# Mutating a minibinder against a CdiI immunity protein

The target was a CdiI immunity protein domain-containing protein from Streptomycetaceae.

Target sequence: MTENFTFHGQTTFINRPVDTVLRDFQNTHASVPHEEDLAALLRAVLAAPLNEADREQAAQAVVQVADDLAVPDPDAARNRLASLRTALTGAAGIAQPALDIISRILPLLGS

Starting binder, the first template: NNSSEEEEEVAEELREVIIDLILEIAGIPKSDEEMRRKLREAIENMSPEELFDLAIILLEILIERASQ

This is the structural model for those sequences.
């Protein structure tokens, strides 16, 4: 917790070393499905070129997905992932690249 | 600069996550290095925003399948 922002209480991830945040995440969610993938996503979010508030919100969302899967509440997890996707990418700007990748990947997978 | 290098390292890690997720969805062994190479080439030039979108879509698919 930094002295400059302690009284605001909103910077839970940005002011911590990334490796510490990731280690705490992995320890807390060791039995959660896809924990390793979510940890990699969390690392990517923390390094993303986002303003502080958006980065904190996105990091929180990844943790909340893991919490949802721990319940388990997979519908809540998917809804939260969909919201995170919109926050990170904007739905209109990303849909075409994902479709392009899927079309390139399908032939590689065979039938 | 250092920011660009760190972003590329994170993008590489995220690309490996995406490849793992695709192989899991397709039922292909994660040790299939030829398939991993082809997939890596297919996503090599994606921007970080595109990588996030793809990774999240793939997670949604896996979570939906597990809940059925």
């Amino acid at each position: 917790m930094t002295e400059n922002f302690t009284f605001h209480g909103q910077t839970t991830f940005i002011n911590r070393p990334v490796d510490t945040v990731l280690r705490d995440f992995q320890n807390t969610h060791a039995s959660v499905p896809h924990e390793e993938d979510l940890a990699a996503l969390l690392r990517a979010v923390l390094a993303a070129p986002l303003n502080e508030a958006d980065r904190e919100q996105a990091a929180q969302a990844v943790v909340q997905v893991a919490d949802d899967l721990a319940v388990p509440d997979p519908d809540a997890a998917r809804n939260r992932l969909a919201s995170l996707r919109t926050a990170l990418t904007g739905a209109a700007g990303i849909a075409q690249p994902a479709l392009d990748i899927i079309s390139r990947i399908l032939p590689l997978l065979g039938s | 600069n250092n920011s660009s290098e760190e972003e590329e390292e994170v993008a590489e890690e995220l690309r490996e996550v995406i490849i793992d997720l695709i192989l899991e969805i397709a039922g292909i062994p994660k040790s299939d290095e030829e398939m991993r190479r082809k997939l890596r080439e297919a996503i090599e030039n994606m921007s970080p925003e595109e990588l996030f979108d793809l990774a999240i879509i793939l997670l949604e698919i896996l979570i939906e399948r597990a809940s059925q």

All structures, and all verdicts on whether binding rose, fell or held steady, were computed rather than measured.

## 1. Leu54 and Leu59

The first mutant had isoleucine in place of Leu54 and glutamate in place of Leu59, both in the binder's third helix. Leu54 had grazed target Ile101, while Leu59 rested against target Leu38 and Leu81.

The modelled interaction got much weaker, and no reliable complex emerged. Pressing a charge against two leucines was the likelier cause, though neither mutation was tested alone.

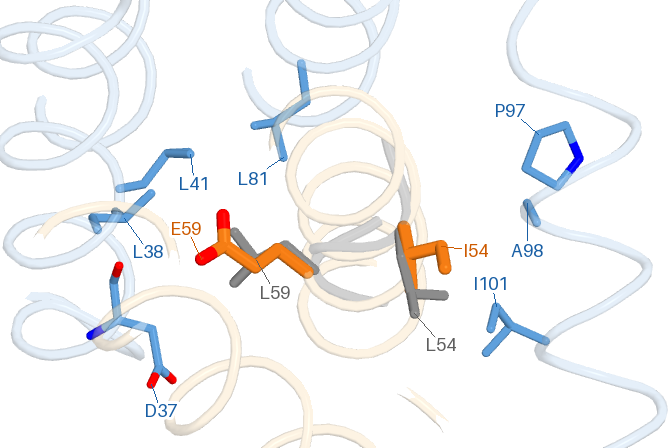
Glutamate in place of Leu59 and isoleucine in place of Leu54, overlaid on the template, with old side chains gray, new ones orange and target residues, including Leu38, Leu81 and Ile101, blue. These views use one predicted model apiece and draw its polar contacts as dashes; the text follows the consensus of the predictions, so the two can differ.

## 2. Ile43 and Ile56

Next came methionine in place of Ile43, a second-helix residue that brushed target Ile101, and tryptophan in place of Ile56, which nestled among target Leu81, Leu84 and Arg85.

This mutant came out far behind in the prediction and could not be placed with confidence. Tryptophan may have been too bulky for the space isoleucine filled.

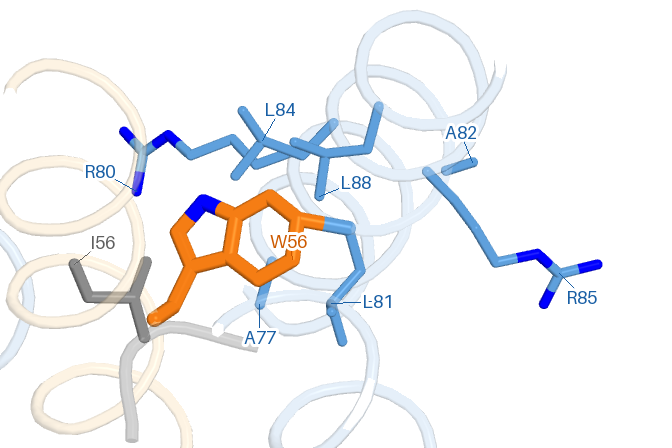
Tryptophan in place of Ile56, with target Leu81, Leu84 and Arg85.

## 3. Ile56 and Glu64

Valine in place of Ile56 shortened the same side chain. It came with histidine in place of Glu64, which lay against target Arg78.

The prediction put the pair well behind the template, with no trustworthy structure. Valine may have left a gap, and histidine gave up a negative charge beside an arginine.

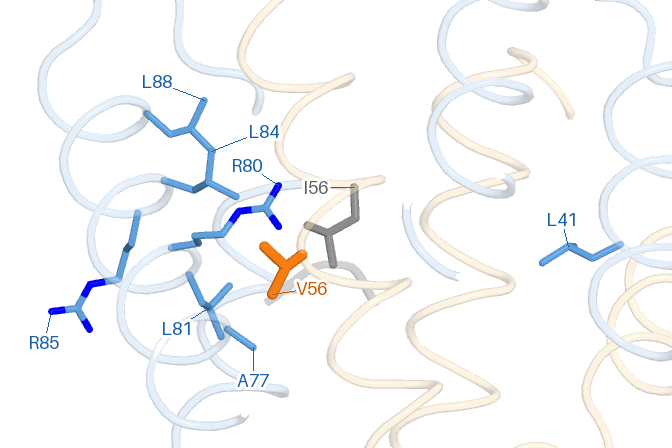
Valine in place of Ile56, with target Leu41, Leu81, Leu84 and Arg85.

## 4. Met35, Glu49 and Glu60

The binder received leucine in place of Met35, aspartate in place of Glu49 and arginine in place of Glu60. Met35 had touched target Leu108 and Leu109, Glu49 had skimmed target Leu88, Thr89 and Ile94, and Glu60 had met target Leu81.

Modelled binding weakened sharply, leaving the arrangement uncertain. The charge reversal at position 60 was the chief suspect, since the third helix faced target Arg78 and Arg85.

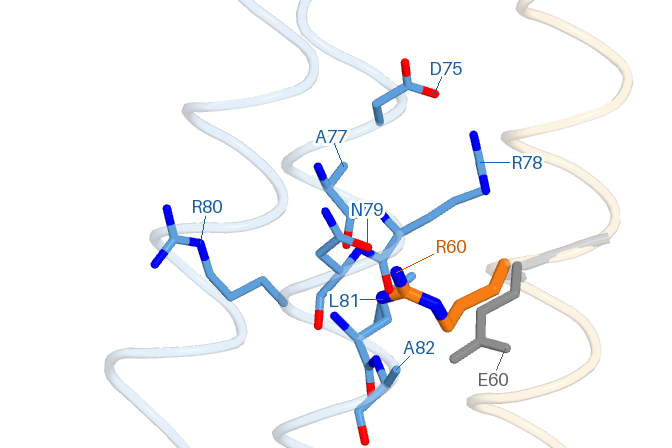
Arginine in place of Glu60, overlaid on the template, with target Arg78, Leu81 and Ala82.

## 5. Val17 and Leu59

This mutant combined glutamate in place of Val17, whose first-helix position faced target Asp37 and Ala40, with histidine in place of Leu59, the partner of target Leu38 and Leu81.

It fell far behind in the prediction, without a dependable pose. Glutamate could have repelled target Asp37, and polar histidine probably matched the leucines poorly.

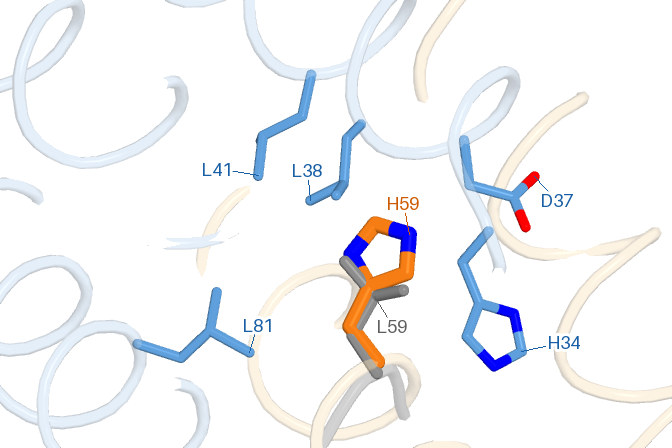
Histidine in place of Leu59, overlaid on the template, with target Leu38, Leu41 and Leu81.

## 6. Leu21 and Leu59

Histidine in place of Leu59 was next paired with glycine in place of Leu21, which had leaned on target Asp37.

The modelled interaction was much weaker, and its geometry unresolved. Besides any cost of the histidine, glycine removed a side chain and may have loosened the first helix.

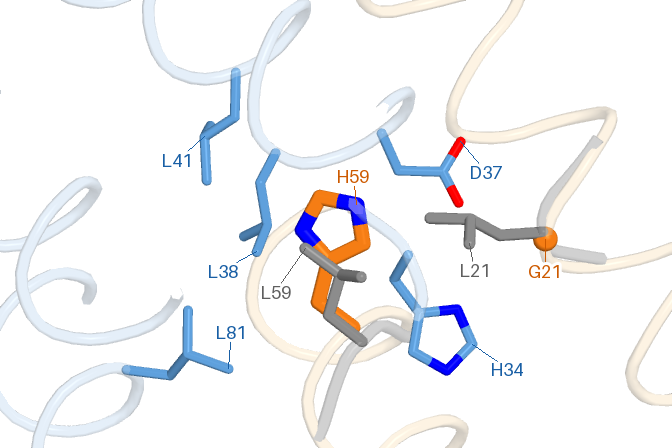
Histidine in place of Leu59 and glycine in place of Leu21, overlaid on the template, with target Asp37, Leu38 and Leu81.

## 7. Phe52, Leu59 and Glu60

The third helix took glutamine in place of both Phe52 and Leu59, and arginine in place of Glu60. Phe52 had sat among target Leu41, Ala44, Val45, Ala48 and Leu88. The other two shared target Leu81, and Leu59 also reached target Leu38.

In the prediction, this mutant trailed by a wide margin. No convincing complex formed, plausibly because polar amides could not replace hydrophobic packing.

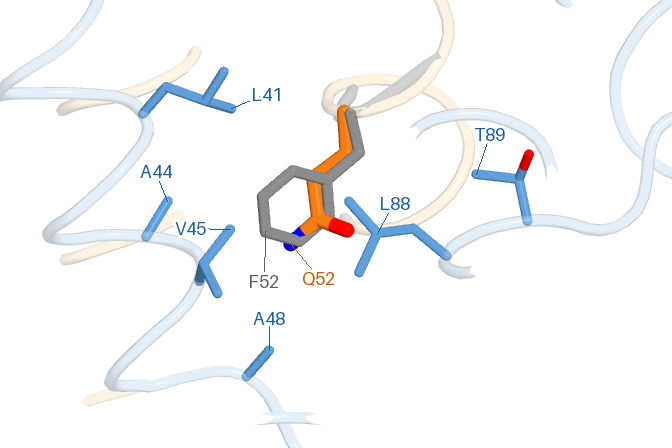
Glutamine in place of Phe52, overlaid on the template, with target Leu41, Val45 and Leu88.

## 8. Glu13 and Leu54

The mutations were tryptophan in place of Glu13, which formed a salt bridge from the first helix to target Arg43, and phenylalanine in place of Leu54, at the fringe of target Ile101.

A much weaker modelled interaction resulted. Either aromatic ring might have crowded the interface, but there were no reliable contacts to show it.

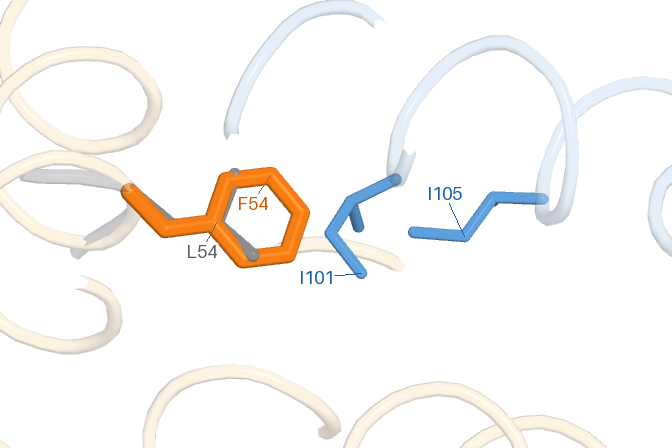
Phenylalanine in place of Leu54, overlaid on the template, with target Ile101 and Ile105.

## 9. Ala42 and Glu60

Aspartate in place of Ala42 accompanied arginine in place of Glu60. From the second helix, Ala42 had only just reached target Ile101 and Arg104, while Glu60 adjoined target Leu81.

The mutant came out far behind, with no clear predicted placement. Every mutant with Arg60 had now fared badly, which suggested charge repulsion, although other mutations were always present.

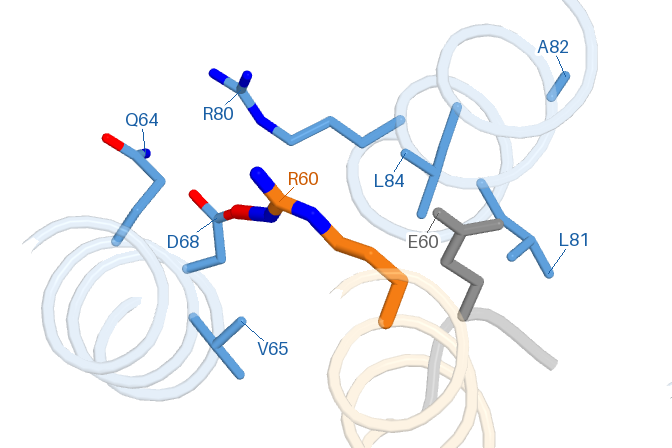
Arginine in place of Glu60, with target Arg80, Leu81 and Ala82.

## 10. Leu39 and Ile57

This binder carried arginine in place of both Leu39, which contacted target Ile105, and Ile57, which lay along target Arg85.

Predicted binding became far weaker, and no pose was credible. One new charge probably met a hydrophobic surface, and the other a like charge.

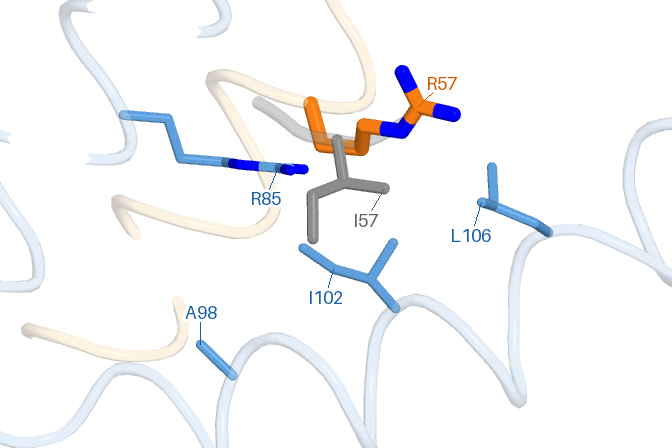
Arginine in place of Ile57, with target Arg85, Ala98 and Ile102.

## 11. Ser3 and Glu13

The first helix received glutamate in place of Ser3, which had no lasting target contact, and isoleucine in place of Glu13, the salt-bridge partner of target Arg43.

The modelled interaction got much stronger, and this mutant became the template. Ile13 packed against target Ala40, Arg43 and Ala44, whereas Glu3 found no steady partner. Covering the alanines with a compact hydrophobic group was probably worth more than the salt bridge.

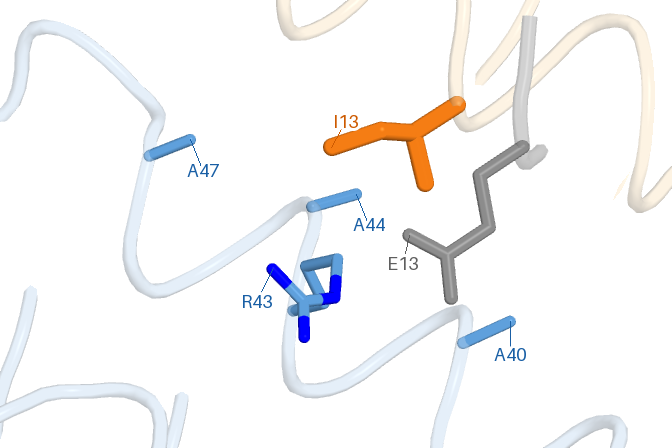
Isoleucine in place of Glu13, with target Ala40, Arg43 and Ala44.

## 12. Glu60 and Ile63

Tryptophan in place of Glu60 came with phenylalanine in place of Ile63. In this template, Glu60 touched target Leu81 and hydrogen-bonded to the backbone of target Ala82, while Ile63 met target Leu69, Pro74 and Arg78.

The pair landed far behind in the prediction, lacking a settled pose. The rings may have been too large, and glutamate's polar interactions may have been missed.

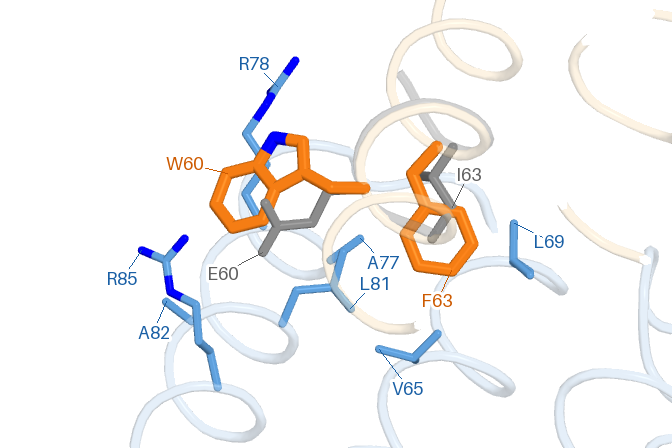
Phenylalanine in place of Ile63 and tryptophan in place of Glu60, with target Leu69, Arg78, Leu81 and Ala82.

## 13. Glu6, Met35 and Ala66

This mutant had arginine in place of Glu6, alanine in place of Met35 and methionine in place of Ala66. Glu6 had brushed target Ala47 and Pro49, Met35 had covered target Leu108 and Leu109, and Ala66 had no regular partner.

It came out ahead in the prediction and became the template. Arg6 hydrogen-bonded to the backbone of target Ala47 and Ala48, though it approached the like charge of target Arg55. Met66 reached target Pro33, Leu69 and Pro74. Ala35 scarcely touched target Leu109, and binder Ala26 lost that contact. Elsewhere, binder Leu54, Ile57 and Leu59 picked up target Ala98, Ala95 and Leu38, respectively. Together, the gains apparently outweighed the losses.

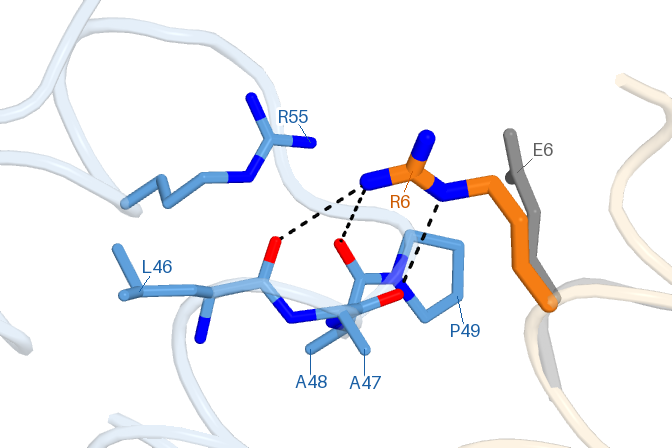
Arginine in place of Glu6, with target Ala47, Ala48 and Arg55.

## 14. Glu7 and Ile13

The first helix took valine in place of Glu7, which grazed target Pro49, and proline in place of Ile13, which now rested on target Arg43 and Ala44.

The modelled interaction got weaker, so the template stayed. Val7 made no steady contact and Pro13 kept only target Arg43, while binder Val10 lost target Ala48 and binder Leu59 lost target Leu38. Proline, lacking a backbone hydrogen-bond donor, may have distorted the helix.

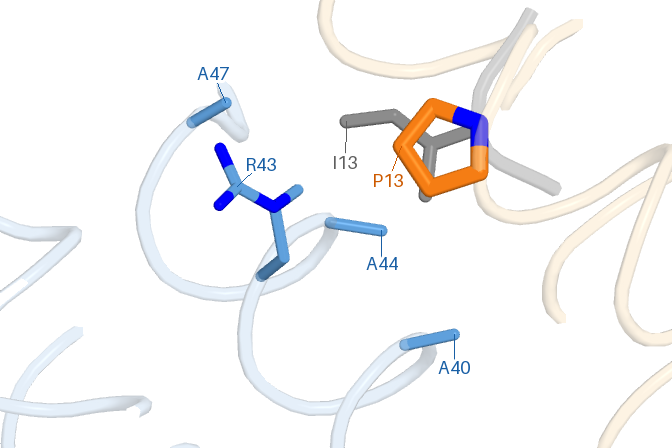
Proline in place of Ile13, with target Arg43 and Ala44.

## 15. Leu14 and Ile28

The binder carried tryptophan in place of both Leu14, which faced target Ala44, and Ile28, a loop residue against target Leu109.

The prediction left this mutant far behind, with no reliable structure. Position 14 perhaps lacked room, since binder Ile13 and Phe52 converged on the same alanine.

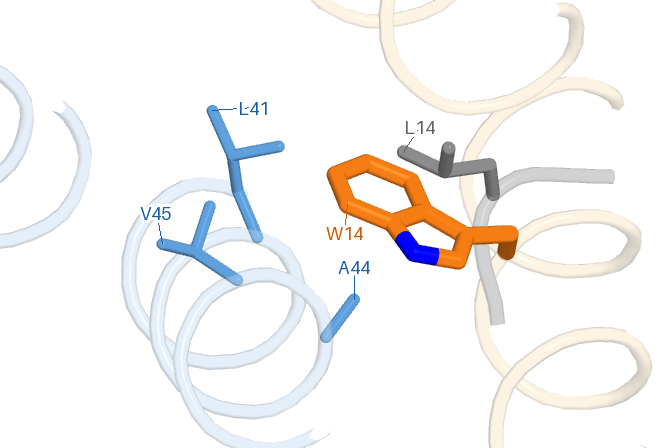
Tryptophan in place of Leu14, with target Leu41, Ala44 and Val45.

## 16. Val17 and Ile63

Leucine in place of Val17 was combined with valine in place of Ile63. In this template, Val17 touched target Ala40, and Ile63 touched target Leu69, Pro74, Ala77 and Arg78.

The modelled interaction strengthened, and both mutations were kept. Leu17 spanned target Asp37, Ala40 and Leu41, while Val63 gave up only target Ala77. Binder Leu59 gained target Leu81, and binder Glu60 gained target Arg78. Leucine's longer reach was a plausible cause, though the smaller valine may also have let the third helix settle.

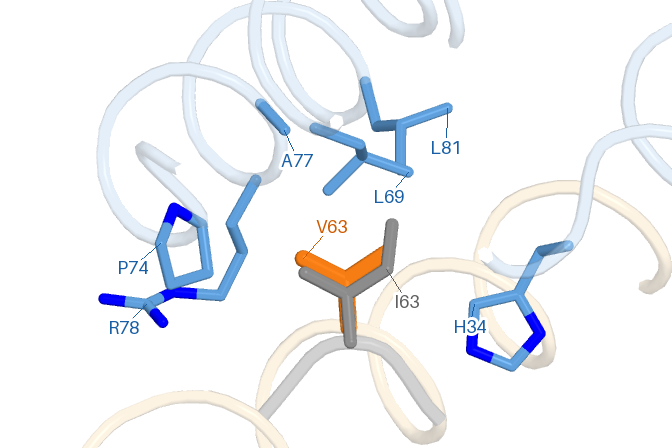
Valine in place of Ile63, with target Leu69, Pro74, Ala77 and Arg78.

## What the predictions favored

Mutant 16 was the best design, far ahead of the start in the prediction. It carried Glu3, Arg6, Ile13, Leu17, Ala35, Val63 and Met66.

Final sequence: NNESEREEEVAEILRELIIDLILEIAGIPKSDEEARRKLREAIENMSPEELFDLAIILLEILVERMSQ

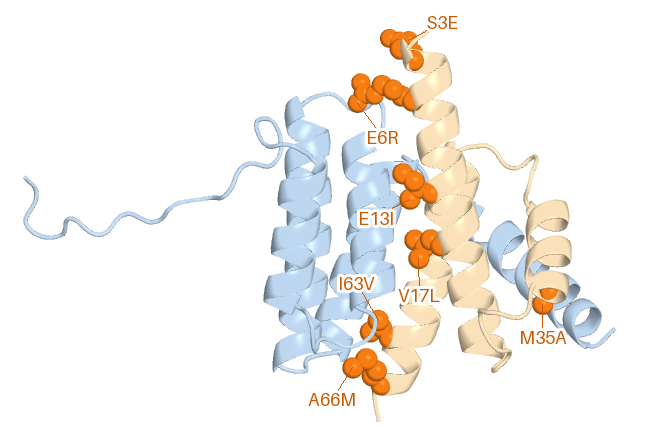
The final complex, with the target pale blue, the binder pale orange and side chains that differ from the start as orange spheres.

The predictions favored a hydrophobic center on the binder's third helix, with Phe52, Ile56 and Leu59 covering the surface around target Leu38, Leu41, Leu81 and Leu88. Acidic residues flanked it: binder Asp53 and Glu60 formed salt bridges with target Arg85, and binder Glu64 lay against target Arg78. Binder Ile28, Leu39 and Met46 extended the nonpolar contact along target Ile101, Ile105 and Leu109.

On the first helix, medium-sized aliphatic side chains at 13, 14 and 17 suited the patch around target Ala40 and Ala44. Arginine at binder position 6, valine at 63 and methionine at 66 also accompanied predicted gains.

The predictions disfavored mutants with polar residues at 52 or 59, charges at 17, 39 or 57, arginine at 60, proline at 13, a size change at 56, or new aromatic rings at the interface. Because mutations always came in groups, each single-position preference remained an inference.